Binder substitutions against a YdhG-like domain-containing protein

The binder covers a surface of strands and loops on its target, a YdhG-like domain-containing protein from Rhodobacterales. The strands present many aromatic and nonpolar side chains, while the loops carry several arginines and lysines.

Target sequence: MSENKTQPTDEEVAAFLATVEHPTRRADALSLDTLFREVTGWRPRMWGPSIVGYGSYRYTYDSGRSGEMCATGFSPRKANLSIYIMPGYADFGDILADLGKHRLGKACLYVNKLADIDRAVLKRLIRAGLDDLAARWPVAPS

Starting minibinder, 81 residues: GPELSEQEKRLLEMAIDQAKNFYEHFKGNPNAEAIMADYIDRMKEAARAAKDGKISLKAFSAIQDEMDEAILKIEAELDAQ

The two are predicted to dock like this:
């Protein structure tokens, strides 16, 4: 059994989530952290100023440009929650149809509040995205 | 300041894509469209400056925070209609 102890990256994430001023956004962010930990079995770290990310993957674009990014995660913005499914959403229409109120970007799902969506469906979406990402790129746990 | 990593450049791209998504979400609301178009332009300029080491990622994030406040106000105004 991997440890359940607090790590330095966990402390950084907890500190960030404590700064989320909007009460509903803060409660939703804490719920999302719990949900992502349950689905992934991974520990979060901060990616830039506001992304709480789980795992990582390495990518290489056709241009030769390469890098590393979180495999999945979320960002509690002042106006909404951003949820990151890194392969994008093109192949997940059936899951998204059951999710509830949302908007789609290239690598982000936008949700006004967690109460607008079905949490079990979100868990399915996160898992489907991770499975698809791992088929394309090396994915590492965190 | 120091040059951005590839990871940090990816974060800038993702932030601009978020702004573009909100612009599309507010289609049909000319005032909201104009506000979002302005933020997209400002974020693109800031991203170029950050890539050139002229401003920090934190300075870029401050523009995102301003945009989020504007989005909250727009949505409150639209909900009141």
């Amino acid at each position: 059994m991997s440890e359940n102890k607090t790590q330095p990256t966990d402390e950084e994430v907890a500190a960030f989530l404590a700064t989320v001023e909007h009460p509903t956004r803060r409660a939703d962010a804490l719920s999302l952290d719990t949900l992502f930990r349950e689905v992934t079995g991974w520990r979060p770290r901060m990616w830039g100023p506001s992304i709480v990310g789980y795992g990582s993957y390495r990518y290489t674009y056709d241009s030769g440009r390469s890098g590393e990014m979180c495999a999945t995660g979320f960002s509690p913005r002042k106006a909404n929650l951003s949820i990151y499914i890194m392969p994008g959403y093109a192949d997940f229409g059936d899951i998204l149809a059951d999710l509830g109120k949302h908007r789609l970007g290239k690598a982000c799902l936008y949700v006004n509040k967690l109460a607008d969506i079905d949490r079990a469906v979100l868990k399915r979406l996160i898992r489907a995205g991770l499975d698809d990402l791992a088929a394309r790129w090396p994915v590492a746990p965190s | 300041g120091p040059e951005l990593s590839e990871q940090e450049k990816r974060l800038l791209e993702m932030a601009i894509d978020q702004a573009k998504n909100f612009y599309e979400h507010f289609k049909g609301n000319p005032n909201a469209e104009a506000i979002m178009a302005d933020y997209i332009d400002r974020m693109k300029e800031a991203a170029r400056a950050a890539k050139d080491g002229k401003i920090s990622l934190k300075a870029f994030s401050a523009i995102q925070d301003e945009m989020d406040e504007a989005i909250l106000k727009i949505e409150a105004e639209l909900d009141a209609q």

The binder meets this surface with helices 1 and 3. All structures and effects on binding described here are computed, and none has been tested experimentally. Each mutant is made from, and compared with, the current lead, initially the starting design. Substitutions always refer to the binder.

1. Problem: What does N21R do in helix 1? Solution: The mutant is less likely to bind, by the model. N21 hydrogen-bonds to the backbone of target L104 and rests against Y110. Arginine may be too long for this site, though the mutant cannot be placed reliably on the target.

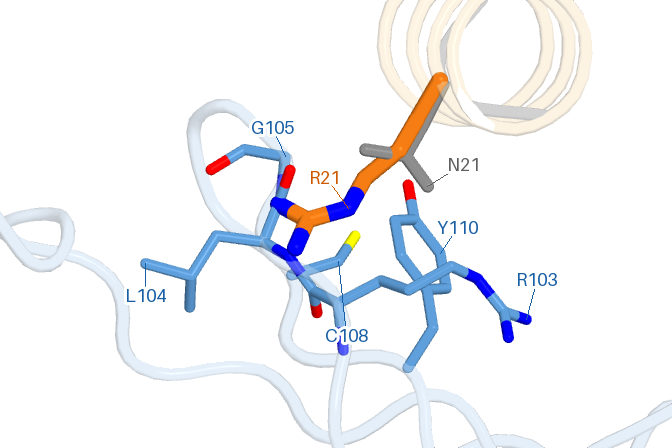
N21R overlaid on the earlier pose near target R103, L104 and Y110, with the old side chain gray, the new one orange and target residues blue. The close-ups each come from a single predicted structure, whose polar contacts are dashed; a bond that most other predictions lack is treated as absent in the text.

2. Problem: How does F22L/D68Q, spanning helices 1 and 3, fare? Solution: Predicted binding becomes less likely. F22 lies against target N80 and R103, while D68 forms a salt bridge with target R77 and a hydrogen bond to the K78 backbone. Losing that charge may matter, but the mutant's placement is uncertain and neither substitution is isolated.

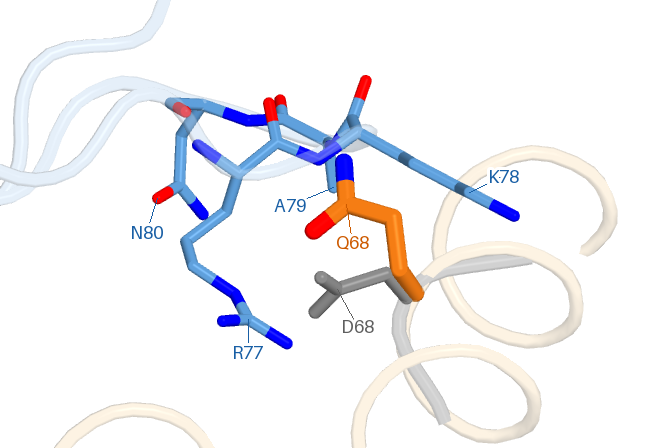
D68Q overlaid on the earlier pose, beside target R77 and K78.

3. Problem: What follows from E6Y/D65G? Solution: By the model, this mutant is far less likely to bind. E6 and D65 pair with target R65 and R77, respectively. No dependable complex emerges, plausibly because both charges disappear and glycine can loosen helix 3.

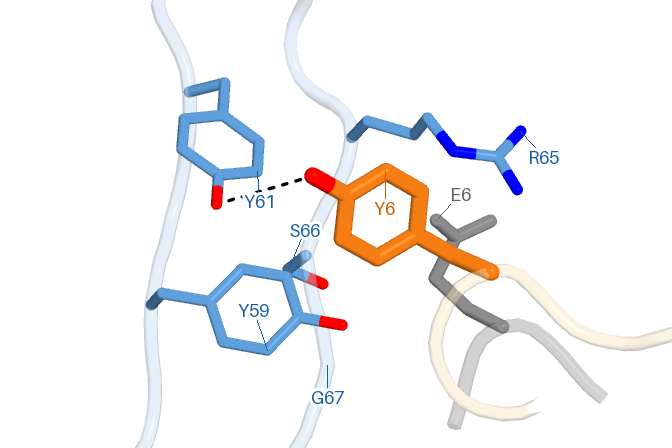
E6Y near target Y59, R65 and S66.

4. Problem: How does Q18M/L72Y compare? Solution: The model rates it less likely to bind. Methionine cannot replace the hydrogen bond from Q18 to target S82, and tyrosine adds bulk where L72 meets target K78 and A79. Either could contribute, but the new contacts are unresolved.

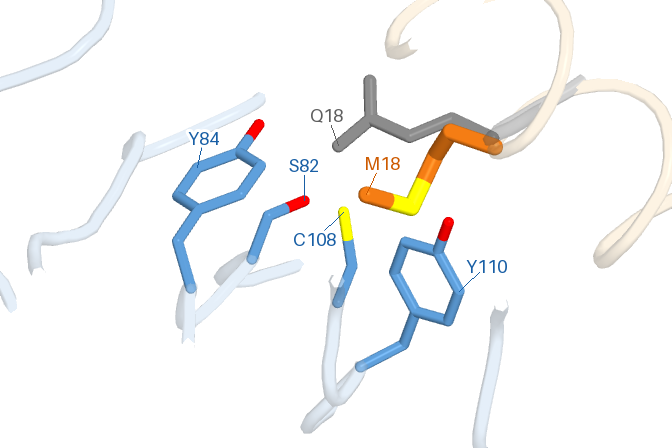
Q18M overlaid on the earlier pose, with target S82, Y84 and Y110.

5. Problem: What is the effect of R10I in helix 1? Solution: The mutant is about as likely to bind, by the model, and is not kept. Isoleucine loses the hydrogen bond to target Y57 but still touches Y59 and M69, suggesting that packing matters more here than charge.

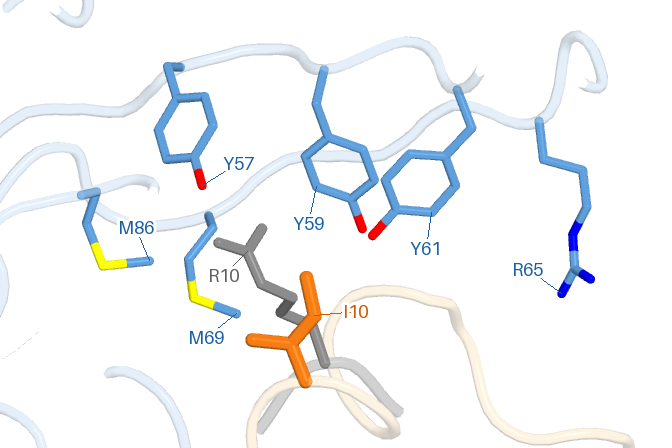
R10I among target Y57, Y59 and M69.

6. Problem: What happens with M14Y/N31K, in helices 1 and 2? Solution: It is more likely to bind, by the model, and becomes the current lead. M14 touches target Y84, whereas Y14 also reaches I51, M69, A107 and C108. Position 31 makes no lasting contact before or after, so fuller packing by the ring is the likelier cause, although it is not tested alone. Elsewhere, binder N21 gains a hydrogen bond to target R103, and binder Q18 loses its bond to target S82.

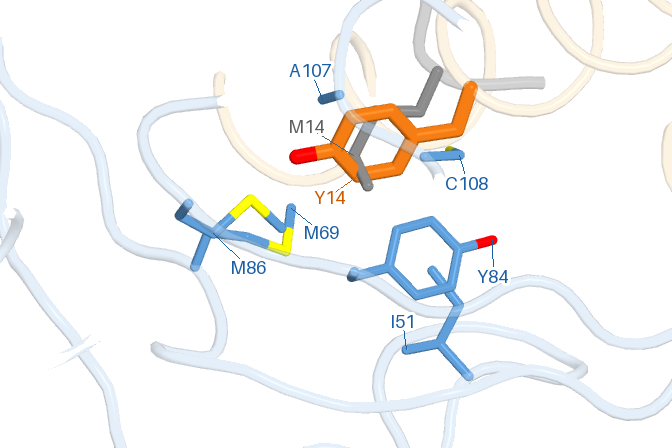
M14Y with target I51, M69, Y84, A107 and C108.

7. Problem: Where does E3W/R10S stand? Solution: Binding is predicted to be far less likely. Serine hydrogen-bonds to target Y59 but gives up arginine's bond to Y57 and its packing against Y59 and M69. It may be too small and polar. Loop position 3 has no steady contact in either form, though an indirect effect remains possible.

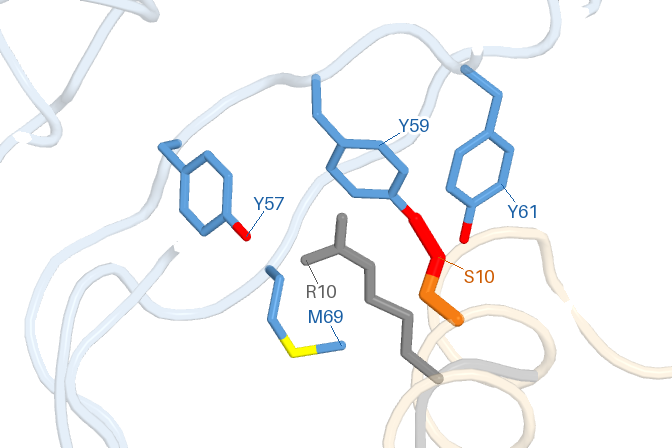
R10S beside target Y57, Y59 and M69.

8. Problem: And R10V? Solution: The modeled likelihood of binding is about unchanged, so R10 stays. Valine retains only the contact with target M69, which suggests that modest nonpolar packing suffices here.

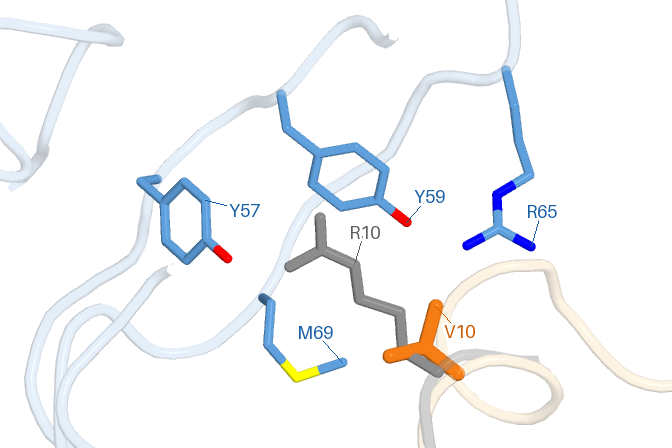
R10V near target Y59 and M69.

9. Problem: What does E6I/N21Y do to helix 1? Solution: It makes the design far less likely to bind, by the model. I6 loses the salt bridge to target R65 and only grazes nearby residues. Y21 leans on target L104 and G105 without asparagine's hydrogen bonds to R103 and the L104 backbone. Packing seems a poor exchange for these polar contacts.

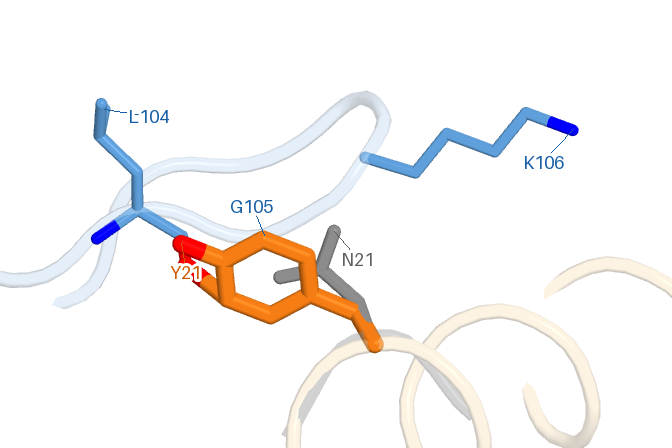
N21Y with the old binder overlaid on the new pose, by target L104, G105 and K106.

10. Problem: How does Y14W fare? Solution: The model finds it far less likely to bind. Y14 fits among target I51, M69, Y84, A107 and C108. The larger tryptophan may overfill that space, although there is no trustworthy bound structure to confirm this.

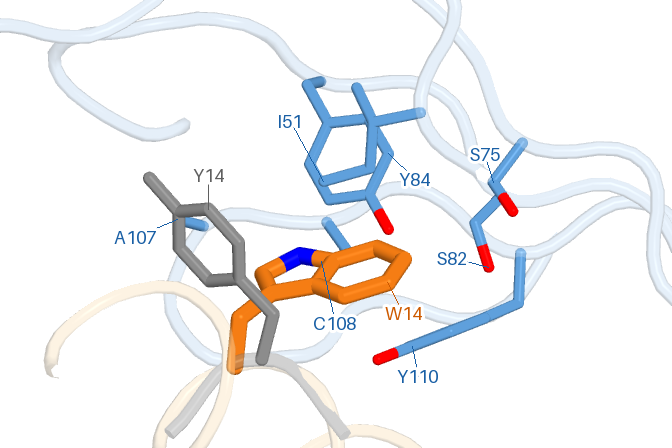
Y14W overlaid on the earlier pose, among target I51, Y84 and C108.

11. Problem: What about Y14F/N21L? Solution: This pair is far less likely to bind in the prediction, and its position on the target is unsettled. Phenylalanine keeps the ring without the hydroxyl, while leucine cannot make asparagine's side-chain hydrogen bonds to target R103 and L104. The latter is an easier explanation, but the effects are not separated.

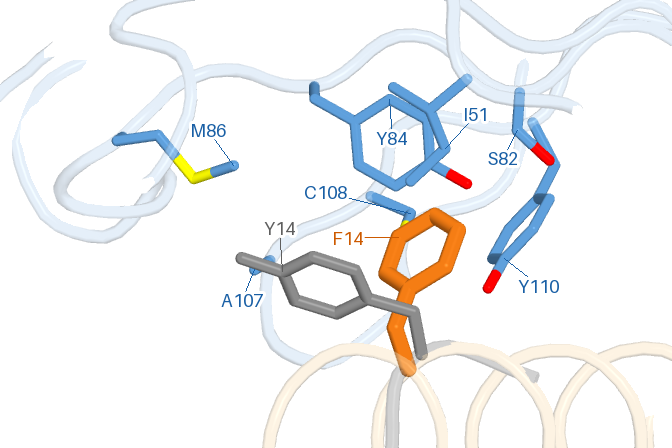
Y14F overlaid on the earlier pose, near target I51, Y84 and M86.

12. Problem: What comes of F22N/D79E? Solution: By the model it is more likely to bind, and both substitutions carry forward. N22 trades phenylalanine's packing against target N80 and R103 for a hydrogen bond to R103, which may better suit this polar spot. Position 79, in helix 3, has no stable contact either way. Binder E6 and R10 also gain hydrogen bonds to target Y59, so the cause is uncertain.

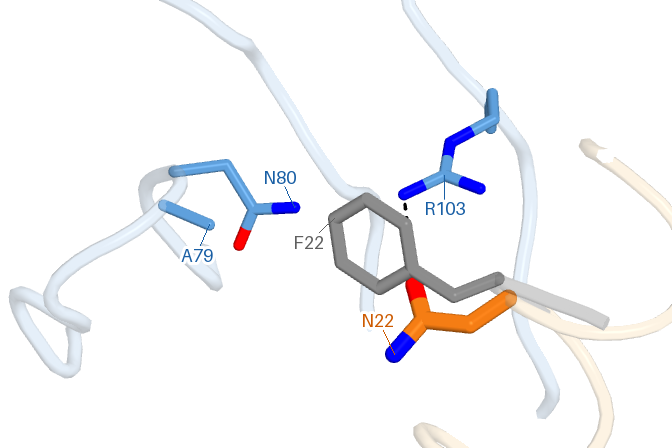
F22N beside target N80 and R103.

13. Problem: How does R10W/L72Y compare? Solution: Computed binding is far less likely. W10 lies against target Y59, M69 and M86 but loses the hydrogen bonds to Y57 and Y59. Y72 keeps target A79 and loses K78. Binder E6 and Y14 also lose contacts, hinting that the added bulk disturbs the fit.

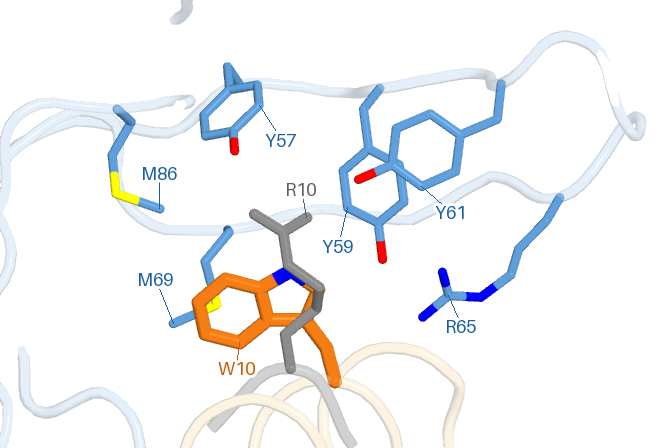
R10W among target Y59, M69 and M86.

14. Problem: What does N21D change? Solution: The mutant is more likely to bind, by the model, and takes over as the current lead. The side chain gives up hydrogen bonds to target R103 and L104 for bonds to Y110 and the backbone of K106, A107 and C108. A short carboxylate probably suits the backbone NH groups of this loop. Nearby, binder Q18 gains hydrogen bonds to target S82 and Y84.

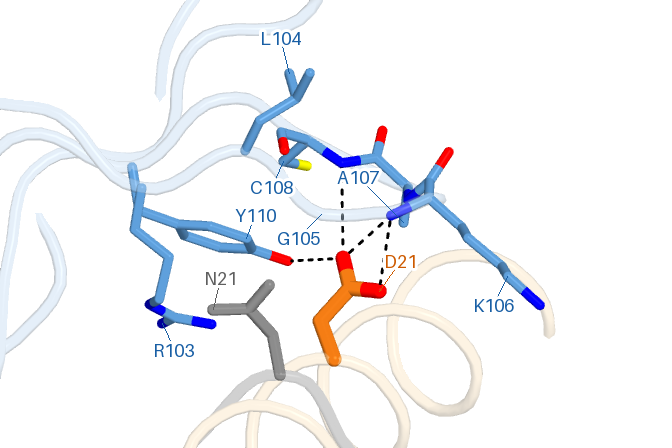
N21D with target K106, A107, C108 and Y110.

15. Problem: What is the result of L57I/E69W in helix 3? Solution: The model makes it less likely to bind. I57 rests against target P49, which leucine only brushes. W69 still touches target K78 but forfeits the salt bridge, a loss that may outweigh the added packing.

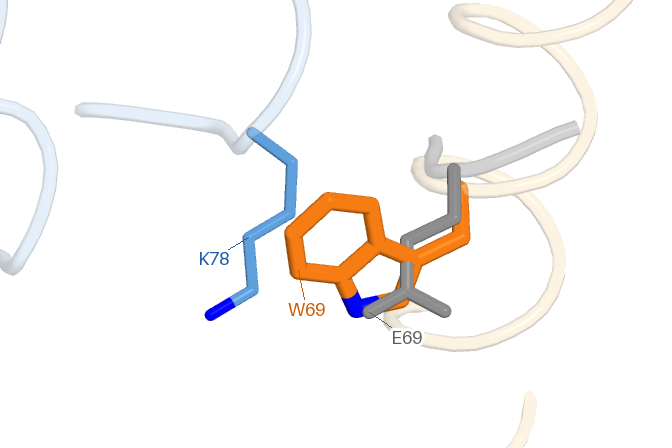
E69W beside target K78.

16. Problem: How does E6D/D21I fare? Solution: It is far less likely to bind, by the model. D6 keeps the salt bridge to target R65 but loses the hydrogen bond to Y59. I21 sits against target R103, G105 and Y110 with none of aspartate's hydrogen bonds, probably the greater loss.

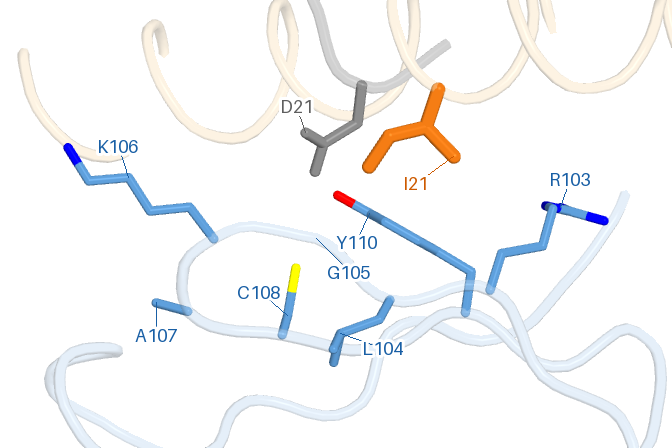
D21I near target R103, G105 and Y110.

The best design is mutant 14, which carries M14Y/N21D/F22N/N31K/D79E and is predicted to be far more likely to bind than the start.

Its sequence: GPELSEQEKRLLEYAIDQAKDNYEHFKGNPKAEAIMADYIDRMKEAARAAKDGKISLKAFSAIQDEMDEAILKIEAELEAQ

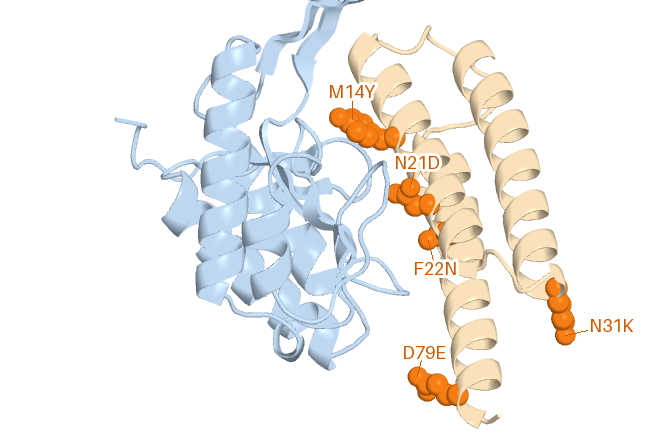
The final complex, with the target pale blue, the binder pale orange and side chains that differ from the start as orange spheres.

On binder helix 1, the predictions favor aspartate at 21 to hydrogen-bond with the target's K106 to C108 loop, and tyrosine at 14, which ends up against target M69 and M86. Polar Q18 and N22 supply further hydrogen bonds, though their support comes from paired substitutions. Position 10 accepts arginine, isoleucine or valine, all of which touch target M69.

The predictions also favor keeping acids opposite the target's basic residues: binder E6 and E13 facing R65, D65 and D68 facing R77, and E69 facing K78. They argue against tryptophan at 14 and arginine at 21. Less directly, the paired substitutions warn against hydrophobic or aromatic side chains at 21, serine or tryptophan at 10, tyrosine at 72, and removing the salt bridges.